User: One loop glutamate on this target forms salt bridges with three arginines of an 87-residue minibinder. The target is a DJ-1/PfpI domain-containing protein from Dikarya.

Target: MAQHIVKIGVYIPGDAQLLDVACVDVLGMMSSDYMTAAGLPEQLVAVAPMVNIVYITTVETMAKKAVQLTSSMTMVPTHDILHPDVQPGKLDVVVIPGPAPDLVLASDDREFLRRHAEEPATDILSICTGIYVCGQAGILAGKKACGPRDLQGDIAAKFPGVTLLGDTQRWAHDGNLWSSGGITNGNDMVAAYARASKHFPPPVVELACSIADVGERGQMYDS

Starting binder: SRQFRRYLRRMRRLFRALKEFVEEALDADPDAEDEDREFLDEMMAYIARFFERKKRRLGVDEEEEEEFFEMAAEQFPDLFDIIDSYQ

Folding the sequences together gives this model.
């Protein structure tokens, strides 16, 4: 099997919950570089993908060269939405960690995300309050989705036409949209995504999940 | 222990994924048997080192250790049998 590059864009329009970003590291652990560092056999490393991760923000935030995360972390974004390497059709995965739920997206950012979601080969992975970003981008209509368990009513009121499963499910998958409840639900969703995806060979996925201690809890909440 | 049971489930998944990976590799290129044996040997060594670290951290008792090796022996004979069938 020929080695390929998985192109992941992490979209953070102004701020994000740090732990919602952690799932990106789970996917990065499935890379050939990580597998080499872990001392795995060369045959497995050769079929593990390269994983190229970029951090995408608004033009305004990119000009500041700083994205705020919770817990007093500041990161340097790598791209804004105008960069040619992150245009629709250029990414395999777009990850949307949760921002403040009252964040309002500019029209250019809404269009950027909508066009990515319309690409059939691009998967959208929304964590926590990332569902509000998806809603503003017009991605949720006609979809089954999850957001934070205690916010189902608010999401339904703001984005009519979505079927919300978050009362009972920790994540949902509908077409190219994957969406999860808060924080650690996103890690388990990403494990499920990687298991379903053709981007990642099964032994690479299972080893990364074992090291990261994710992907064992089921899709349903225990209540 | 509950931590050991969780670890055992993860290793079962890993072994199944390894079996499927080897089966697909042999289907794609049956003449690559030496590479598949080398892969299996290296994964066995990696798993053994990983288990020894986990044993120390979890305080795995003799009965639990025996259970792990019984599970591994069941899974790995299947993998070797698959490779041998392409000879």
């Amino acid at each position: 099997m020929a080695q390929h590059i998985v192109k992941i864009g992490v979209y953070i329009p102004g701020d994000a919950q740090l732990l919602d970003v952690a799932c990106v590291d789970v996917l990065g652990m499935m890379s050939s570089d990580y597998m080499t560092a872990a001392g795995l056999p060369e045959q497995l490393v050769a079929v593990a993908p390269m994983v190229n991760i970029v951090y995408i923000t608004t033009v305004e935030t990119m000009a500041k060269k700083a994205v705020q995360l919770t817990s007093s972390m500041t990161m340097v974004p790598t791209h804004d939405i105008l960069h040619p390497d992150v245009q629709p059709g250029k990414l395999d995965v777009v990850v949307i960690p949760g921002p403040a739920p009252d964040l309002v997206l500019a029209s250019d950012d809404r269009e950027f995300l909508r066009r990515h979601a319309e690409e059939p080969a691009t998967d959208i992975l929304s964590i926590c309050t990332g569902i509000y970003v998806c809603g503003q981008a017009g991605i949720l209509a006609g979809k089954k989705a999850c957001g934070p368990r205690d916010l189902q009513g608010d999401i339904a009121a703001k984005f009519p036409g979505v079927t919300l499963l978050g009362d009972t499910q920790r994540w949902a998958h509908d077409g190219n949209l994957w969406s999860s409840g808060g924080i650690t639900n996103g890690n388990d969703m990403v494990a499920a995504y990687a298991r379903a995806s053709k981007h990642f060979p099964p032994p690479v996925v299972e080893l990364a999940c074992s090291i990261a201690d994710v992907g064992e809890r089921g899709q349903m909440y225990d209540s | 222990s509950r931590q050991f049971r969780r670890y055992l489930r993860r290793m079962r998944r890993l072994f199944r994924a390894l079996k499927e990976f080897v089966e697909e590799a042999l289907d794609a290129d049956p003449d690559a048997e030496d590479e598949d044996r080398e892969f299996l040997d290296e994964m066995m060594a990696y798993i053994a080192r990983f288990f020894e670290r986990k044993k120390r951290r979890l305080g795995v008792d003799e009965e639990e250790e025996e259970e792990f090796f019984e599970m591994a022996a069941e899974q790995f004979p299947d993998l070797f049998d698959i490779i041998d069938s392409y000879q």

Model: That is the target's Glu216, met by Arg9, Arg10 and Arg13 on binder helix 1. Helix 2 lies against the target's Leu40, Pro41, Gln43 and Leu44. All structures and effects on binding here are computed, not measured. Each step edits the parent, the best design so far.

User: Would R10Q help or hurt the predicted interaction?

Model: Neither, really. Arg10 bridges to the target's Asp213 and Glu216 and hydrogen-bonds to the backbone of Cys209 and Val214. Glutamine instead hydrogen-bonds to Ser210 and Asp213, apparently an even trade. The parent stays.

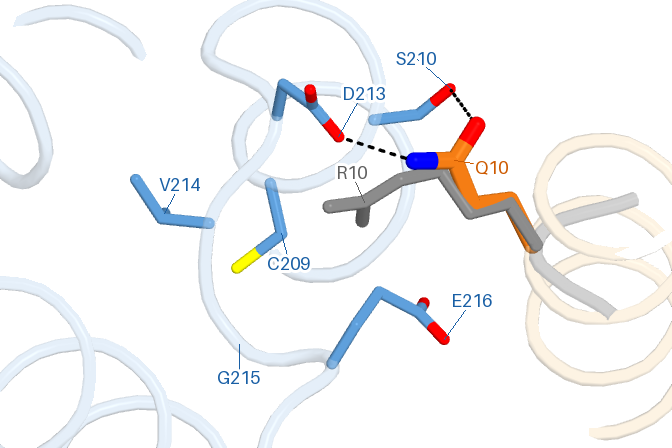
R10Q beside target Ser210, Asp213 and Glu216, with the old side chain gray, the new one orange and target residues blue. Throughout, dashed lines are the polar contacts of just the one model drawn; the text goes by what most predictions agree on, which may be fewer bonds.

User: Tell me if D36Q compromises binding.

Model: It doesn't; predicted binding strengthens. Asp36 on helix 2 has no lasting partner, whereas the longer, neutral glutamine hydrogen-bonds to the target's Gln43, which binder Phe21 now touches too. That seems to outweigh Arg10 losing its bonds to target Val214 and Glu216. This becomes the parent.

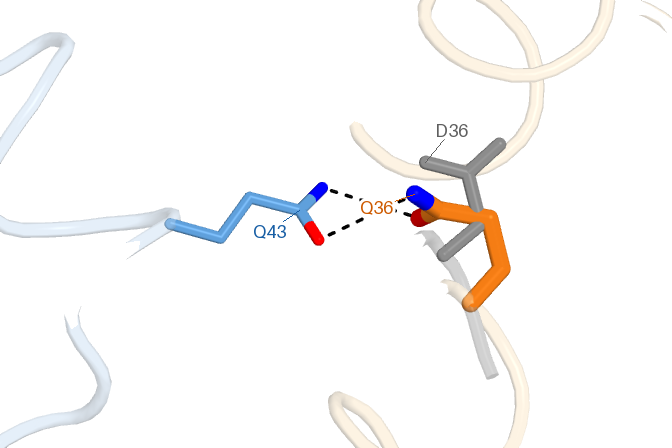
D36Q with target Gln43.

User: Assume R10Q and E52Q are introduced together. Is binding predicted to drop?

Model: No, it's predicted to rise. Gln10 replaces the salt bridge to target Asp213 with a hydrogen bond, and binder Arg6 gains one to that residue's backbone. Position 52 stays off the interface. Neither edit is tested alone on this parent, so the credit can't be divided. Both carry forward.

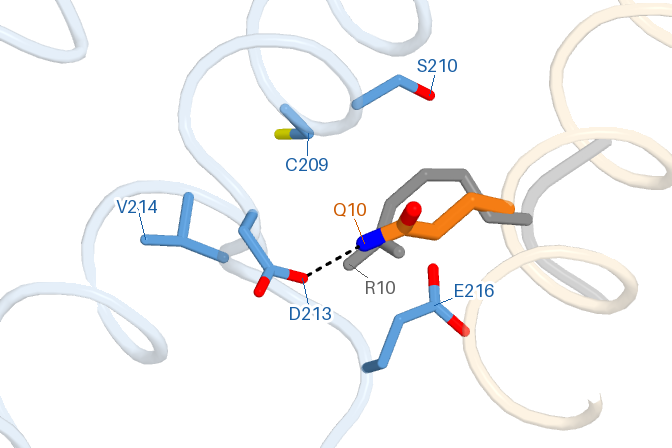
R10Q near target Ser210, Asp213 and Glu216.

User: Is the variant with R13A and Q36E expected to keep, gain or lose binding?

Model: Likely to lose a great deal. Ala13 still touches target Glu206 but gives up the Glu216 salt bridge, and Glu36 drops the hydrogen bond to Gln43. Either loss could matter, and removing a positive charge near the target's Arg195 doesn't rescue the pair. The parent stays.

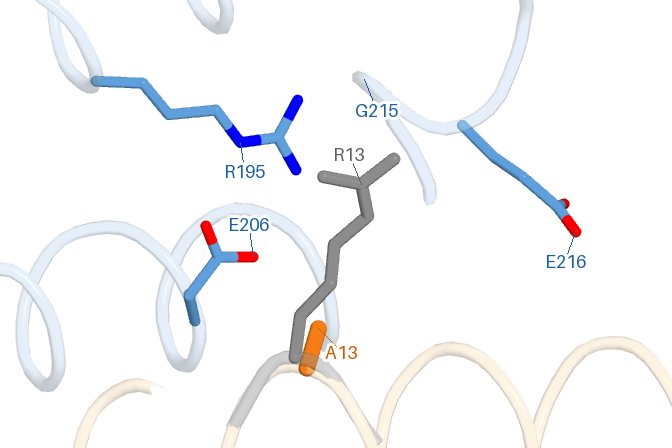
R13A among target Arg195, Glu206 and Glu216.

User: What consequence do Y46W and F50Y have?

Model: Predicted binding becomes stronger. On helix 2, Tyr46 touches only the target's Leu40; the larger tryptophan also reaches Leu207 and hydrogen-bonds to Ala38's backbone. Phe50 merely grazes target Ser210 and Ile211, while tyrosine settles against both, bonding to their backbone and the serine side chain. Each new ring offers a polar group along with its nonpolar face, which may explain their joint gain. Both enter the parent.

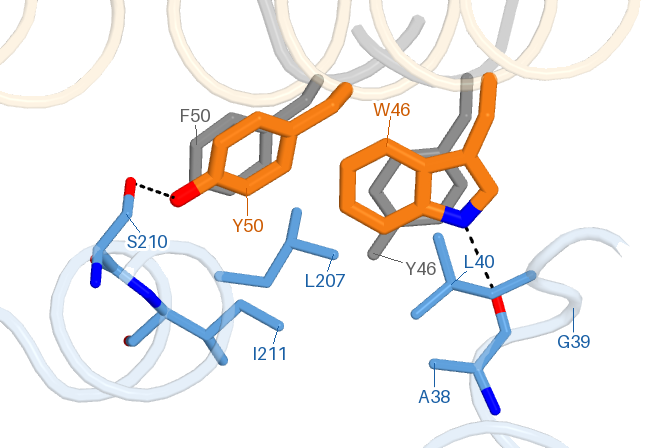
Y46W and F50Y with target Ala38, Leu40, Leu207, Ser210 and Ile211.

User: Do Q3R and F39Y strengthen the binder's hold?

Model: No, predicted binding gets much weaker. Position 3 makes no contact either way. Phe39 rests against target Pro41 and Gln43; Tyr39 gains a backbone hydrogen bond with Gln43 but leaves Pro41, and binder Phe21 loses Gln43 and Leu44. The hydroxyl may disturb this cluster, though Q3R could contribute. Neither is kept.

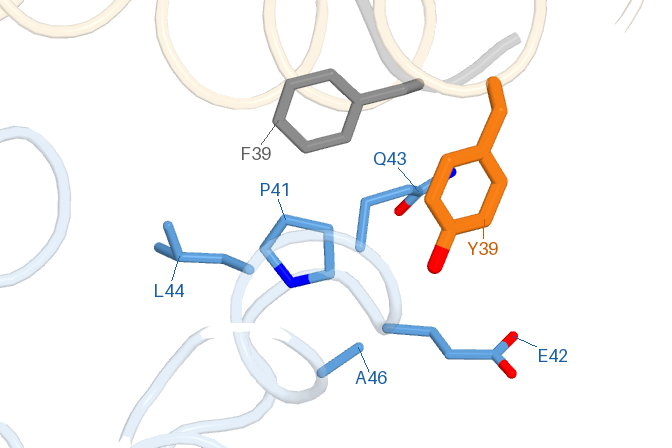
F39Y beside target Pro41, Gln43 and Leu44.

User: Would M43I with W46L help or hurt?

Model: Hurt badly, by prediction. The binder's Met43 covers target Leu40 and Pro41, while isoleucine reaches only Pro41. Leu46 keeps Leu40 but loses Leu207 and the Ala38 hydrogen bond. Shorter side chains probably leave this nonpolar patch underfilled. The parent stays.

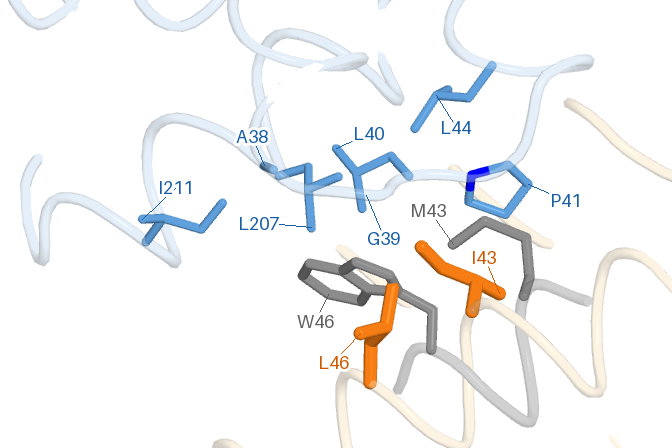
W46L and M43I near target Ala38, Leu40, Pro41 and Leu207.

User: Tell me if M11Q with L14K compromises binding.

Model: Yes, predicted binding is severely compromised. Gln11 hydrogen-bonds to target Ser210, which Met11 only brushes, but binder Gln10 and Tyr50 lose their bonds to that serine. Lys14 gives up Leu14's contact with target Pro203 and puts a charge beside Leu207, plausibly a poor match. Both are dropped.

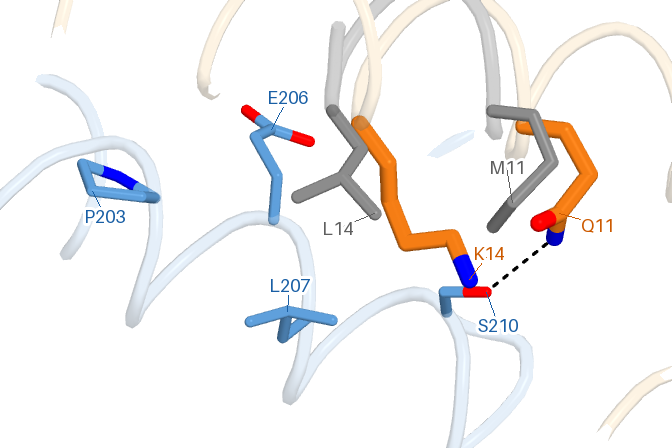
L14K and M11Q with target Pro203, Glu206, Leu207 and Ser210.

User: Assume D34E is introduced. Is binding predicted to drop?

Model: No, it's predicted to stay level. This helix 2 position keeps its charge and remains clear of the target. The parent stays.

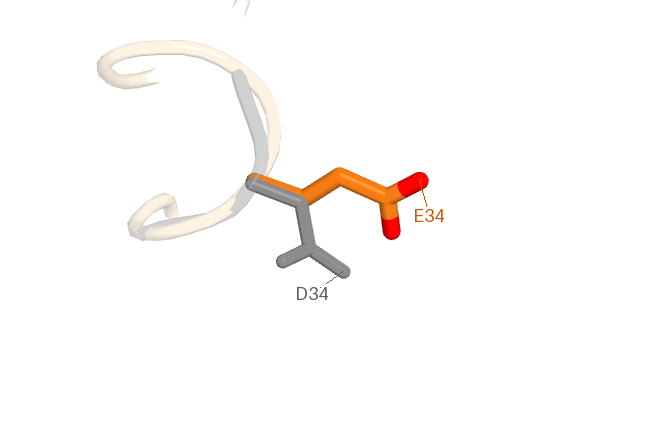
D34E, with no target residue close enough to show.

User: Should M43I with R49Y keep, gain or lose binding?

Model: It's predicted to lose binding. Ile43 again misses target Leu40, and Tyr49 loses Arg49's faint touch on Gly39. Binder Leu14 also slips off target Pro203. Both variants carrying M43I fare worse, which casts suspicion on it without isolating it. The parent stays.

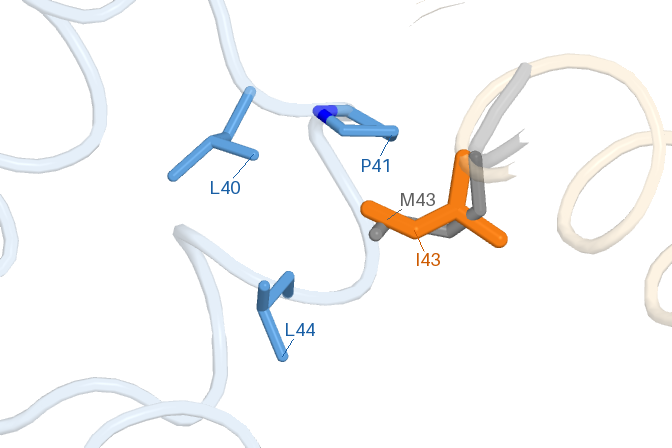
M43I beside target Leu40, Pro41 and Leu44.

User: What consequence does S1N have?

Model: Essentially none; predicted binding is unchanged. The binder's first residue engages nothing on the target as either serine or asparagine. It isn't kept.

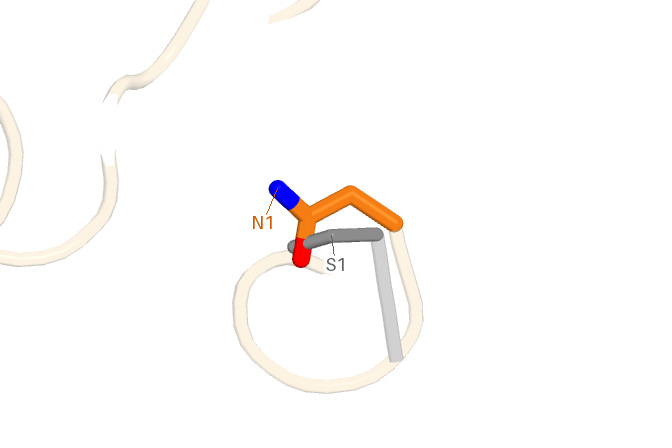
S1N, with no target residue near enough to draw.

User: Do Q3G and G59N strengthen the hold?

Model: No, predicted binding stays roughly where it was. Neither position, one in helix 1 and one in a loop, holds the target before or after. The parent stays.

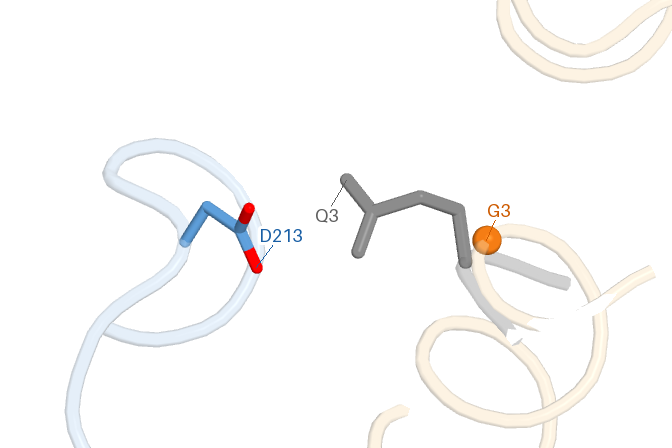
Q3G near target Asp213.

User: Would D78R help or hurt?

Model: Help, in the prediction. The edit reverses a charge on helix 3, but neither side chain engages the target, so contacts don't explain the gain. This becomes the parent.

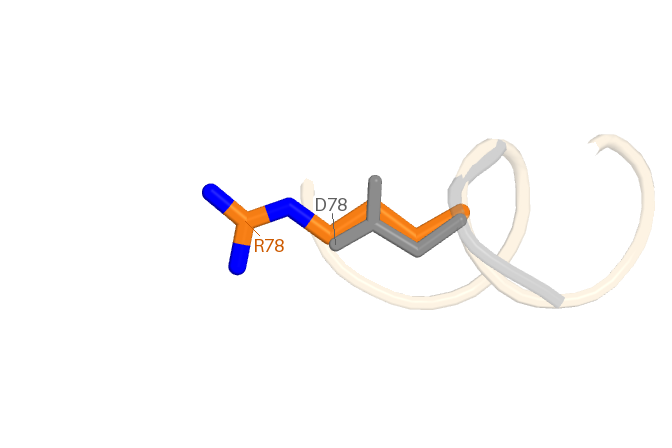
D78R, with no target residue in drawing range.

User: Tell me if F21Q compromises binding.

Model: Yes, predicted binding suffers. Phe21 on helix 1 spans the target's Gln43, Leu44, Val47 and Pro203, and glutamine retains only Pro203. A broad nonpolar ring seems better suited to joining these two stretches of the target. The parent stays.

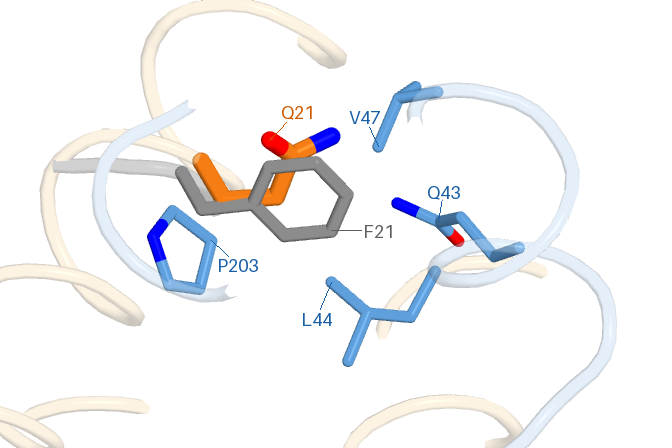
F21Q among target Gln43, Leu44, Val47 and Pro203.

User: Assume Q87A is introduced. Is binding predicted to drop?

Model: No, it's predicted to hold steady. The binder's last residue sits away from the target in both forms. The parent stays.

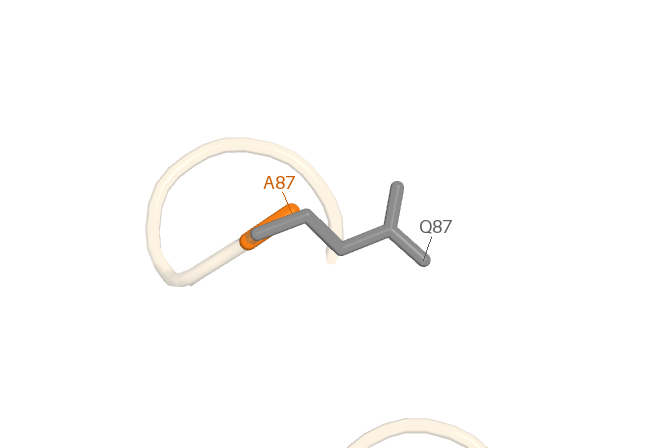
Q87A, with no target residue nearby to show.

User: Is M11F expected to keep, gain or lose binding?

Model: Likely to lose it in part. Phenylalanine gives up Met11's light contact with target Ser210, and binder Tyr50 loses its packing and side-chain hydrogen bond there. That bond also disappears in the M11Q variant, suggesting methionine helps seat the tyrosine. The parent stays.

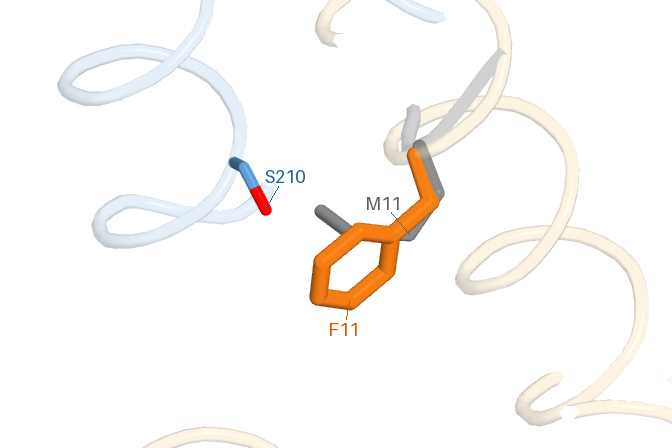
M11F beside target Ser210.

User: What consequence does E42P have?

Model: Predicted binding becomes weaker. Pro42 touches target Pro41 just as Glu42 does, but binder Gln36 loses its bond to Gln43, and Phe21 loses Gln43 and Leu44. Proline lacks the backbone NH a helix relies on, so it may distort helix 2. The parent stays.

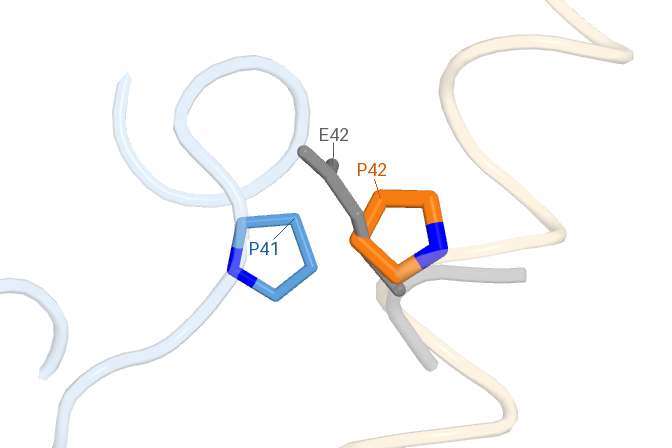
E42P against target Pro41.

User: Which design comes out best, and what does this target want?

Model: The best carries R10Q, D36Q, Y46W, F50Y, E52Q and D78R. It is predicted to bind far better than the start, with a confidently modelled interface.

Final binder: SRQFRRYLRQMRRLFRALKEFVEEALDADPDAEDEQREFLDEMMAWIARYFQRKKRRLGVDEEEEEEFFEMAAEQFPRLFDIIDSYQ

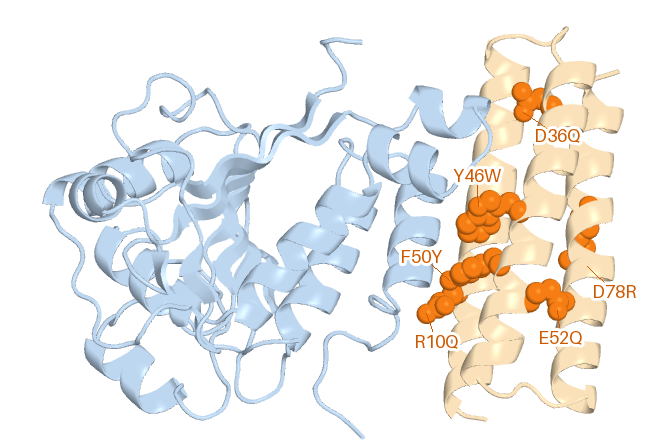
The final complex, target pale blue and binder pale orange, with side chains that differ from the start as orange spheres.

Model: The predictions favor nonpolar cover for the target's patch of Leu40, Pro41, Leu44, Val47, Pro203 and Leu207. The binder supplies Leu14, Phe21, Phe39, Met43 and Trp46, with Phe21 the one tested alone.

Around that patch they favor neutral hydrogen bonders: Gln36 for target Gln43, Trp46 for Ala38's backbone, and Tyr50 for Ser210 and Ile211, apparently supported by Met11. Binder Arg6, Arg9 and Arg13 meet the acidic Asp213 and Glu216, while glutamine serves at position 10. Arg78 is favored without a contact to explain it.

They disfavor glutamine at binder position 21, phenylalanine at 11 and proline at 42. On the weaker evidence of paired edits, they also argue against shrinking 13, 43 or 46, adding charge at 14 or 36, and adding a hydroxyl at 39.